The target is a DUF4259 domain-containing protein from Glycomyces.

Target sequence: MGAWDYGPFDNDGAWDCVGALAKDDPAKVAEQLTEAMGEVLDNEDYIENPEAQGAVAAAVLIANRLGAPAANDRIAEILEAHPFTATDELRTQALRVLDRLREPDTNEWHDLWLDSGALEKVLDLLAPYREVLAGTANA

Starting minibinder, 66 residues: DPVNIILRLRGEGDRRGHAIVTLTPDPNGNPPSFEIVERSPPFDFTRDEIYYKALKTYDRYLEYRR

Structure prediction before any mutation:
Amino acid sequence: MGAWDYGPFDNDGAWDCVGALAKDDPAKVAEQLTEAMGEVLDNEDYIENPEAQGAVAAAVLIANRLGAPAANDRIAEILEAHPFTATDELRTQALRVLDRLREPDTNEWHDLWLDSGALEKVLDLLAPYREVLAGTANA
Amino acid sequence: DPVNIILRLRGEGDRRGHAIVTLTPDPNGNPPSFEIVERSPPFDFTRDEIYYKALKTYDRYLEYRR
Repeated sequence: MGAWDYGPFDNDGAWDCVGALAKDDPAKVAEQLTEAMGEVLDNEDYIENPEAQGAVAAAVLIANRLGAPAANDRIAEILEAHPFTATDELRTQALRVLDRLREPDTNEWHDLWLDSGALEKVLDLLAPYREVLAGTANA
Repeated sequence: DPVNIILRLRGEGDRRGHAIVTLTPDPNGNPPSFEIVERSPPFDFTRDEIYYKALKTYDRYLEYRR
């Protein structure tokens, strides 16, 4: 699994996640996003990079539903094709995904970006999404 | 336009590394040329195996841009 840039959708794992999403079935989409994030949140062993990439994509889609602007027209099309409600539970899970992946322990995603010298850039690109996810927690 | 592909490489016995590969499109439609611009240990992968992995990600990149 690879990446062609540092954004949350610039990689194979994100597009594996997005490509599996149900159309016009919001409850199923919410379930699929929960399962993708569960690969990080419920992992008791070693977080593998492709699963982490998918969990990040799920978390960012939830942030987009909560008001973060879509990165480009393609992501906006995905949001329109795969409607869902960003509940407080999904928001909380998405925030936990982004925070868990900053931790180095048993985390291949972190290891890859650190070892390739790109970790700070990747985290900077995720920060606006984290702000949206965390901001609604204060309401 | 050349594209930099970042690959996670996983060798035998949980050995882990990465490669950064530049793929340059061929104007005549042949497969892209490539250069490995960075590679960490382990060295379990041949040059051809790295190229194949990079091509799979490159094909996804081309699809996403459309």

The site on the target includes its N-terminal loop, Met1 to Trp4, and a helix carrying Asp12, Trp15 and Asp16, with Arg74 nearby. It extends to Tyr46 and Glu48 in another loop, and to a helical stretch from Glu108 to Ser116. The binder meets it with strands and a helix.

All structures and outcomes here are computer predictions of binding, not measurements. Each mutant is made from the best design so far, the incumbent, and compared with it. Mutations are always in the binder, and their contact partners belong to the target.

Problem. Imagine a binder differing from the start only by Asp1Gly, at a loop position with no steady target contact. How would its affinity compare?

Solution. Predicted affinity is higher, and this mutant becomes the incumbent. Glycine makes no steady contact either, so the contacts do not explain the gain.

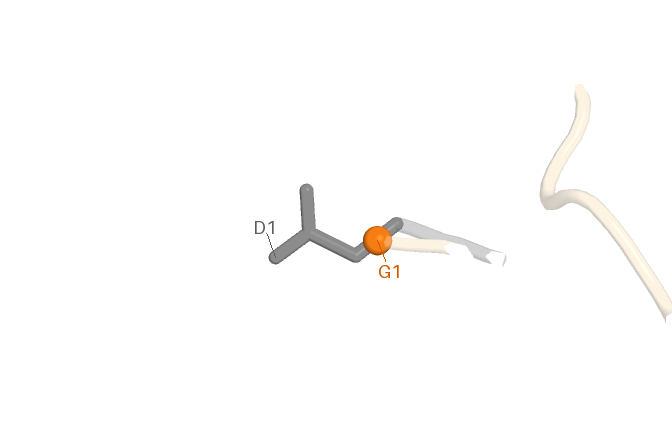
Asp1Gly has no target residue near enough to draw; close-ups show the old side chain in gray, the new in orange and target residues in blue. The close-ups each come from a single predicted structure, whose polar contacts are dashed; the text counts only contacts that most of the models share.

Problem. Thr57, in the binder's helix, lies against target Gly2, Ala3, Trp4 and Asp12, hydrogen bonding to the last. Does Thr57Gln make the binder stickier?

Solution. No, it is predicted to be far less sticky, and the incumbent stays. The mutant cannot be placed reliably on the target. Glutamine is probably too long for this snug spot.

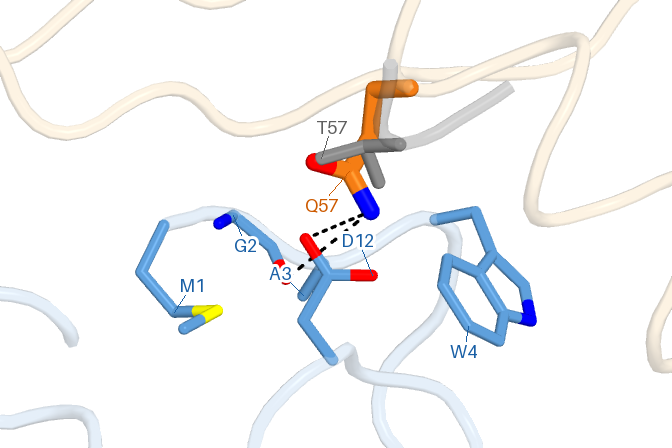
Thr57Gln beside target Gly2, Ala3, Trp4 and Asp12.

Problem. Arg16, on the binder's second strand, rests against target Tyr46 and Glu108 and forms salt bridges with Glu48 and Glu108. Any binding benefit from Arg16Leu?

Solution. None; it is a large predicted liability. Leucine touches Glu108 but cannot form salt bridges, and binder Arg10 switches from Glu48 to Glu108. This acidic patch appears to need the positive charge.

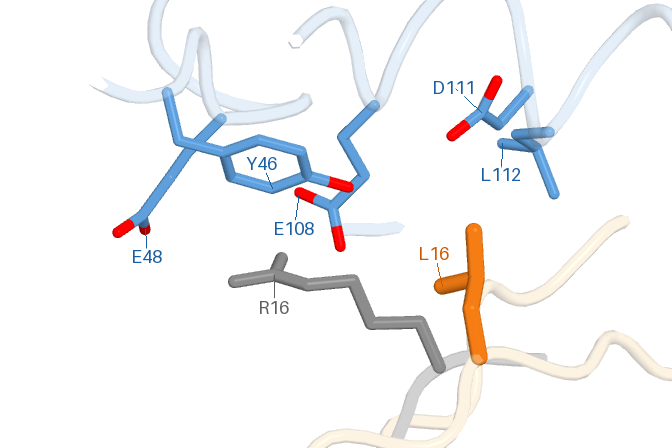
Arg16Leu with target Tyr46, Glu48 and Glu108.

Problem. Binder Arg8, on the first strand, pairs with target Glu48 and Glu108, while helical Tyr64 leans on Trp15 and Arg74. How would affinity compare with Arg8Lys and Tyr64Trp?

Solution. Computed affinity is roughly unchanged, so the incumbent stays. Lys8 touches Glu108 and Leu112 without the salt bridges, and Trp64 meets Trp4 and Trp15. The mutations may each be neutral, or they may cancel.

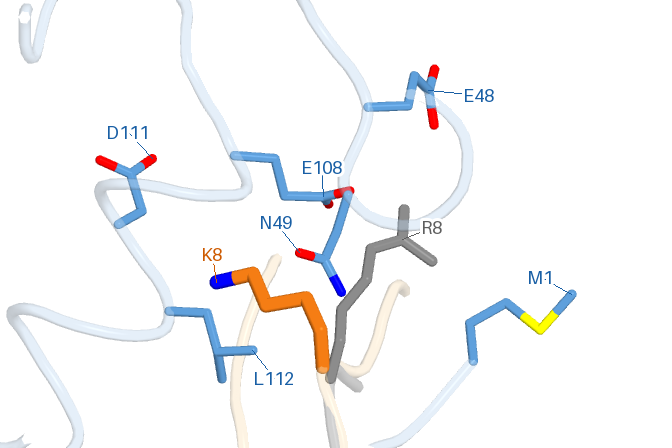
Arg8Lys with target Glu48, Glu108 and Leu112.

Problem. On the binder's strands, Ile5 contacts target Trp4 and Glu38 grazes Asp115 and Ser116. Tyr64 meets Trp15 and Arg74, and loop residue Arg66 skims Asn72 to Arg74. Do Ile5Asn, Glu38Thr, Tyr64Trp and Arg66Asn make the binder stickier?

Solution. No, it is modelled as much less sticky. Trp64 gains contacts, including a hydrogen bond to Asp10, but Asn5 hardly reaches Trp4, and binder Arg16 loses Tyr46 and Glu108. Those losses may outweigh the gains, though no mutation is isolated.

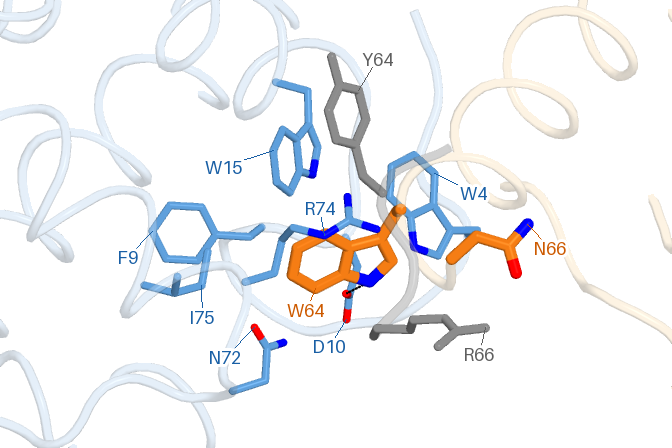
Tyr64Trp and Arg66Asn with target Trp4, Asp10, Trp15 and Arg74.

Problem. On the binder's first strand, Ile6 bonds backbone to backbone with target Ala3 and touches Trp113, while Arg10 pairs with Glu48. In the helix, Thr57 sits against Asp12 and the N-terminal loop, and Glu63 has a backbone hydrogen bond with Arg74. Any benefit from Ile6Leu, Arg10Asn, Thr57Gln and Glu63Gln?

Solution. None; predicted binding is far worse, with no dependable bound arrangement. Thr57Gln does the same alone, making it the likely cause and leaving its companions hard to judge.

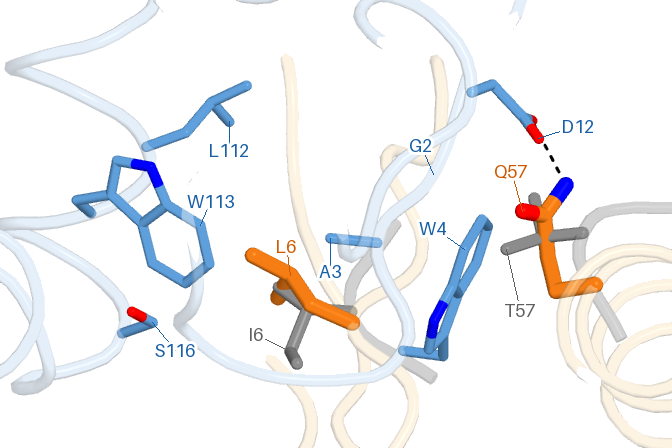
Thr57Gln and Ile6Leu with target Ala3, Trp4, Asp12 and Trp113.

Problem. Imagine Tyr64Pro with Arg66Gln, replacing the ring against target Trp15 and Arg74 and a loop residue brushing Asn72 to Arg74. How would affinity compare?

Solution. Expected affinity is lower. Pro64 contacts Arg74 but not Trp15, Gln66 only grazes Arg74, and binder Arg60 loses its salt bridge to Asp12. Proline lacks a backbone NH, so it may unsettle the helix as well as cover less surface.

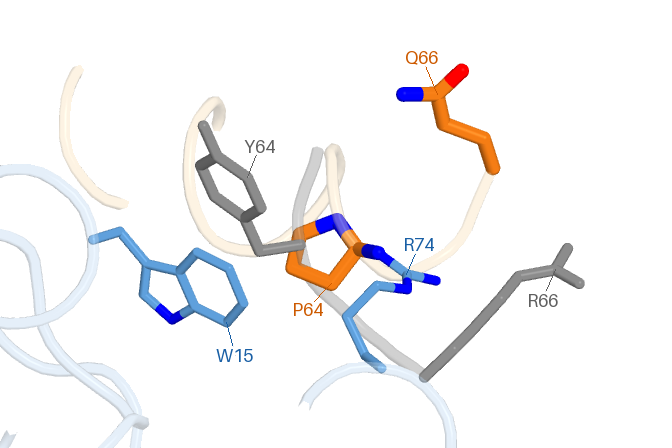
Tyr64Pro and Arg66Gln near target Trp15 and Arg74, with the old binder overlaid on the new pose.

Problem. Binder Arg16 holds target Tyr46, Glu48 and Glu108, and Glu63 has its backbone bond with Arg74. Do Arg16Val and Glu63Tyr make the binder stickier?

Solution. No, it is far less sticky in the prediction. Both new residues make only glancing contact, and binder Arg10 again moves from Glu48 to Glu108. The resemblance to Arg16Leu points to the missing arginine.

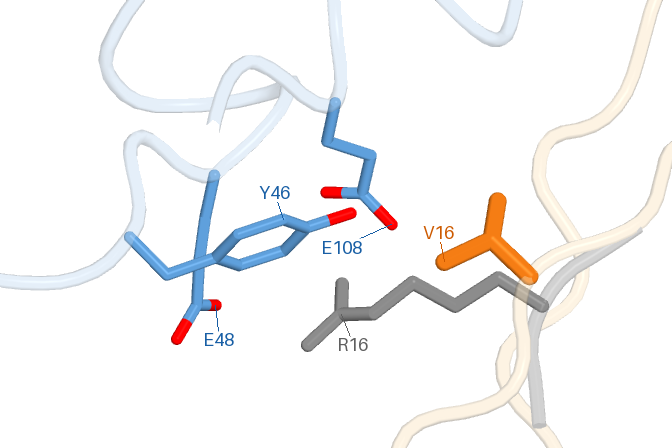
Arg16Val with target Tyr46, Glu48 and Glu108.

Problem. Binder Ile6 contacts target Ala3 and Trp113, and Tyr64 contacts Trp15 and Arg74. Any benefit from Ile6Leu with Tyr64Met?

Solution. Yes, a predicted benefit, and both mutations enter the incumbent. Leu6 keeps the old contacts and adds Ser116, which binder His18 releases. Met64 lies against Trp4 and Trp15, and binder Arg8 gains a backbone bond with Met1. Flexible, nonpolar methionine may suit the tryptophans, but either mutation could be responsible.

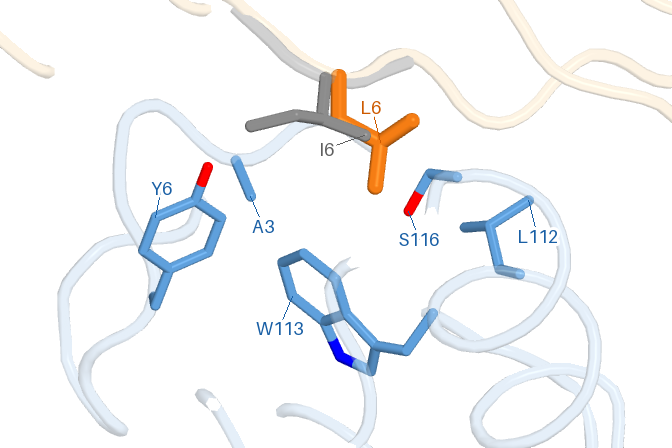
Ile6Leu with target Ala3, Trp113 and Ser116.

Problem. Imagine Gly13Asp, His18Phe, Glu38Lys and Arg39Leu together. Second-strand His18 rests on target Leu112 and Asp115, and third-strand Glu38 grazes Asp115. Neighbouring Arg39 and loop residue Gly13 have no lasting contact. How would affinity compare?

Solution. Modelled affinity is higher, and all four are carried forward. Phe18 covers Leu112, Asp115 and Ser116, the last of which binder Leu6 gives up. Lys38 only brushes Asp115, and the other two stay off the interface. Better nonpolar packing and a more suitable charge near Asp115 are both plausible reasons.

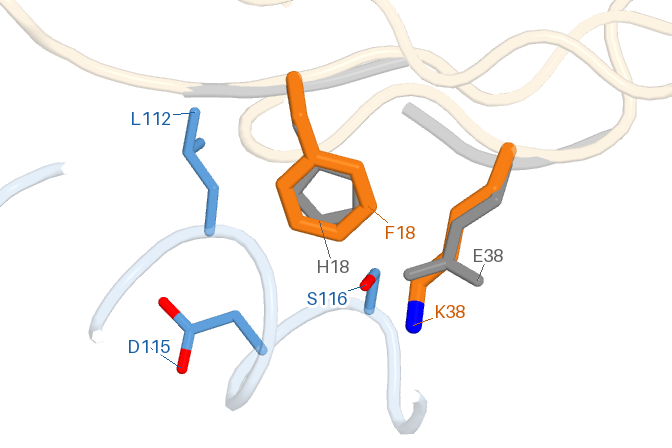
His18Phe and Glu38Lys with target Leu112, Asp115 and Ser116.

Problem. Binder Leu6 contacts target Ala3 and Trp113, Arg8 pairs with Glu48 and Glu108, and Arg10 with Glu48. Helical Arg60 lies on Trp4 and Trp15 and forms salt bridges with Asp12 and Asp16. Any benefit from Leu6Met, Arg8Glu, Arg10Lys and Arg60His?

Solution. None; the set is a predicted liability. Met6 adds packing and Lys10 pairs with both glutamates, but Glu8 brings negative charge close to Glu108. His60 hydrogen bonds to Asp12 without either salt bridge. Poorer charge matching is the likely cost.

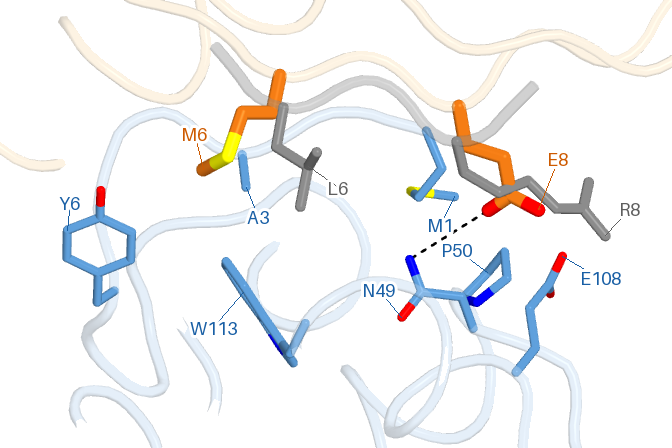
Arg8Glu and Leu6Met with target Met1, Ala3, Asn49, Glu108 and Trp113.

Problem. Binder Phe18 covers target Leu112, Asp115 and Ser116, and Lys38 skims Asp115. Arg60 spans Trp4, Asp12, Trp15 and Asp16, while its helical neighbour Tyr61 touches Trp4. Do Phe18Tyr, Lys38Arg, Arg60Met and Tyr61Asp make the binder stickier?

Solution. No, it is computed to be far less sticky. Tyr18 and Arg38 hydrogen bond to Asp115's backbone, and Asp61 to Trp4, but Met60 keeps only the tryptophan contacts. Removing a positive charge and adding a negative one near the target's aspartates probably outweighs the new bonds.

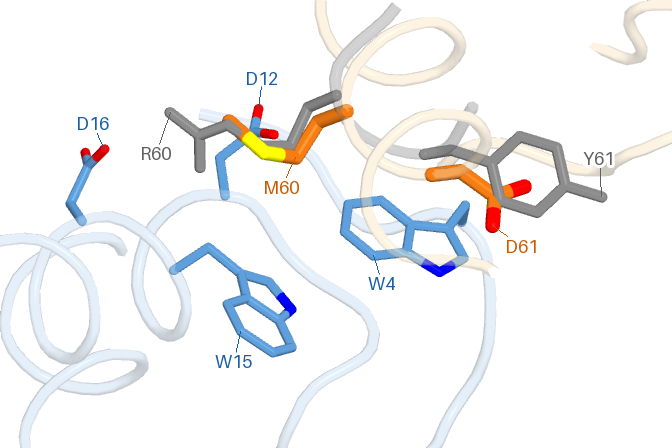
Arg60Met and Tyr61Asp with target Trp4, Asp12, Trp15 and Asp16.

Problem. Imagine Leu6Ile, Pro42Thr, Phe45Ala and Met64Tyr. Leu6 meets target Ala3 and Trp113, Met64 meets Trp4 and Trp15, and loop residues Pro42 and Phe45 have no steady partner. How would affinity compare?

Solution. Predicted affinity is lower. Ile6 keeps the same contacts, while Tyr64 holds Trp15 without Trp4. That fits a preference for methionine, although the loop mutations, still off the interface, could affect the binder's fold.

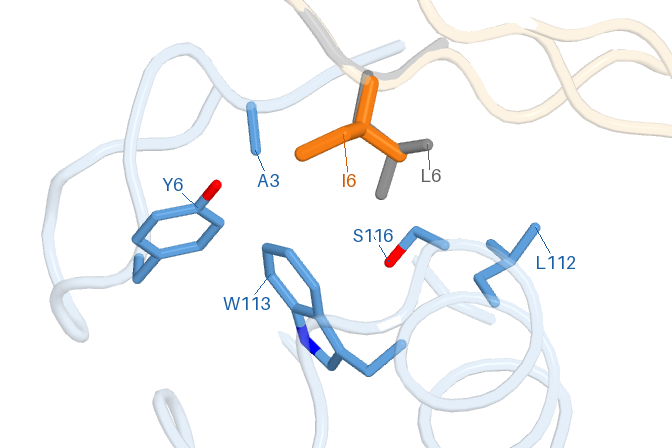
Leu6Ile with target Ala3, Leu112 and Trp113.

Problem. Binder Phe18 sits on target Leu112, Asp115 and Ser116, and Arg60 on Trp4, Asp12, Trp15 and Asp16. Do Phe18Glu and Arg60Val make the binder stickier?

Solution. No, expected binding is much weaker. Glu18 approaches the similarly charged Asp115, Val60 keeps only the tryptophans, and binder Arg8 loses Glu48. Repulsion probably compounds the loss of salt bridges.

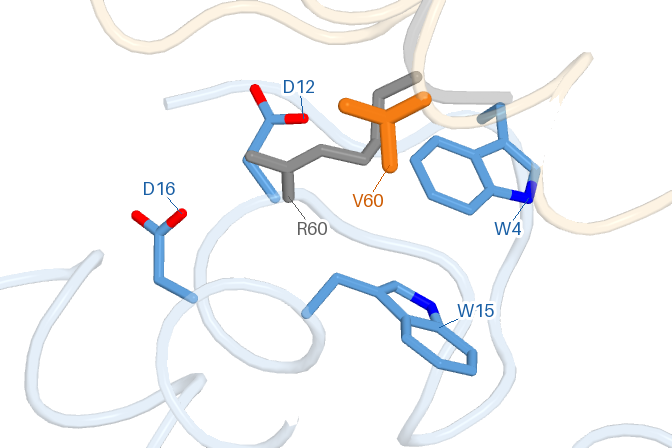
Arg60Val with target Trp4, Asp12, Trp15 and Asp16.

Problem. Along the binder's first strand, Leu6 contacts target Ala3 and Trp113, Leu7 grazes Met1 and Gly2, and Arg8 bonds with Met1, Glu48 and Glu108. Arg60 spans its tryptophans and aspartates. Any benefit from Leu6Ile, Leu7Tyr, Arg8Lys and Arg60Glu?

Solution. None; this is a large modelled liability. Ile6 and Tyr7 alter the contacts little, and Lys8 retains the salt bridges but loses the Met1 bond. Glu60 gives up Trp15 and both salt bridges and faces Asp12, making charge reversal the leading suspect.

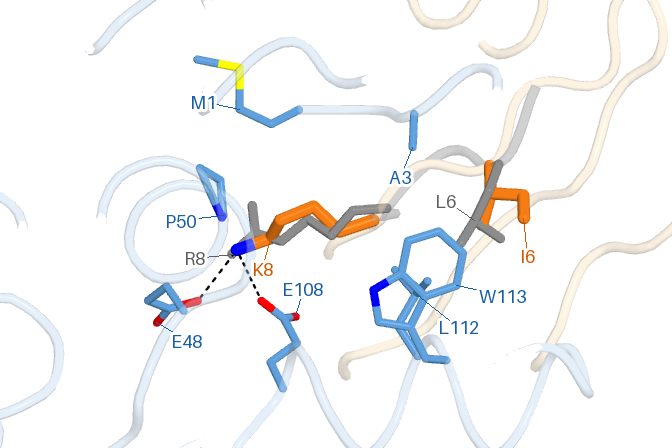
Arg8Lys and Leu6Ile with target Met1, Ala3, Glu48, Glu108 and Trp113.

Problem. Imagine only Asp59Arg, at a helix position with no persistent target contact. How would affinity compare?

Solution. Computed affinity is comparable, and the incumbent stays. Arg59 finds no steady partner either, suggesting that extra positive charge does not automatically help against an acidic target.

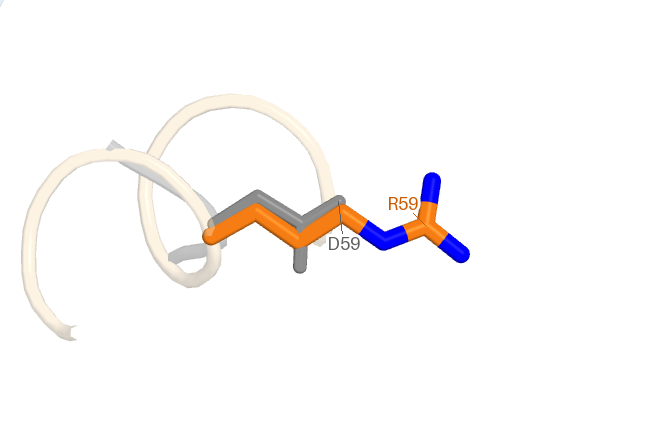
Asp59Arg, with no target residue close enough to show.

Problem. Binder Asn4, on the first strand, brushes target Ala3 and Trp4, and Leu6 meets Ala3 and Trp113. Arg16 holds Tyr46, Glu48 and Glu108, and Tyr61 touches Trp4. Do Asn4Ile, Leu6Trp, Arg16Glu and Tyr61Val make the binder stickier?

Solution. No, it is predicted to be much less sticky. Ile4 and Val61 keep the old partners and Trp6 packs more broadly, but binder Arg8 loses its Met1 bond. Glu16 hydrogen bonds to Tyr46 while sitting near acidic Glu108 and Asp111. Trading salt bridges for repulsion probably dominates.

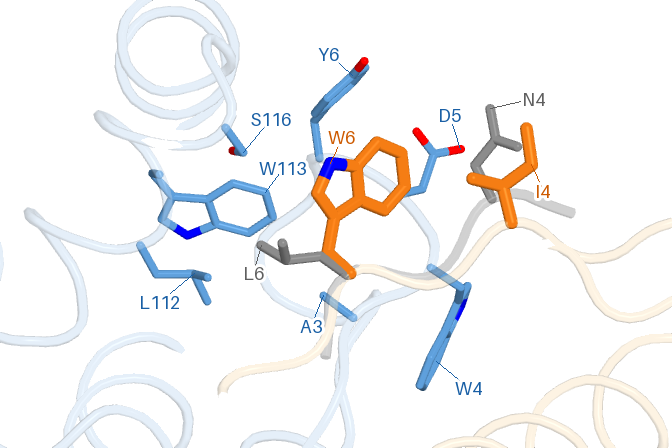
Leu6Trp and Asn4Ile with target Ala3, Trp4, Tyr6 and Trp113.

Problem. Binder Arg60 lies on target Trp4 and Trp15 and pairs with Asp12 and Asp16. Any benefit from Arg60Tyr alone?

Solution. None; predicted binding is weaker. Tyrosine touches the same residues and hydrogen bonds to Asp16, yet forms no salt bridge. Filling the space apparently cannot replace the charge.

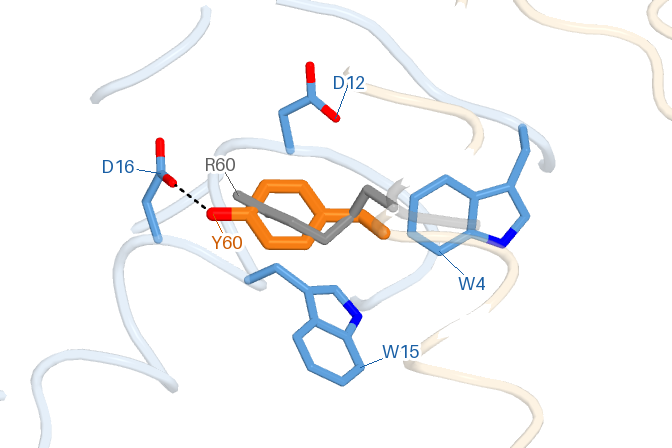
Arg60Tyr with target Trp4, Asp12, Trp15 and Asp16.

The best design carries Asp1Gly, Ile6Leu, Gly13Asp, His18Phe, Glu38Lys, Arg39Leu and Tyr64Met. It is predicted to bind far better than the start, with a confidently modelled interface.

Final sequence: GPVNILLRLRGEDDRRGFAIVTLTPDPNGNPPSFEIVKLSPPFDFTRDEIYYKALKTYDRYLEMRR

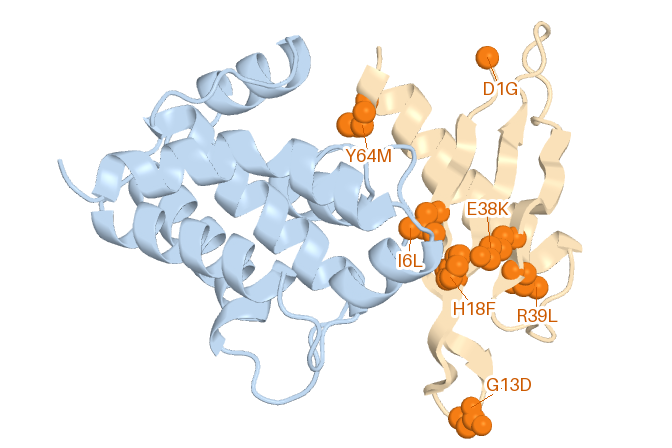
The final complex, with the target pale blue, the binder pale orange and side chains that differ from the start as orange spheres.

The predictions favor a binder that places positive charge directly against the target's acidic groups. Binder Arg16 meets Glu48 and Glu108, supported by Arg8 and Arg10, while Arg60 meets Asp12 and Asp16 and lies along Trp4 and Trp15. They also favor compact threonine over glutamine at position 57. Positions 16, 57 and 60 offer the clearest interface lessons, because each is tested alone.

Around these anchors, the favored design supplies nonpolar packing: binder Ile5 and Tyr61 on target Trp4, Met64 on Trp4 and Trp15, Leu6 on Trp113, and Phe18 on Leu112. Its first strand also bonds backbone to backbone with target Met1 and Ala3. These preferences are less certain, since they come from combined mutations. The predictions argue against removing the charge at 16 or 60, crowding 57, placing proline at 64, or putting acidic side chains at 8, 16, 18, 60 or 61.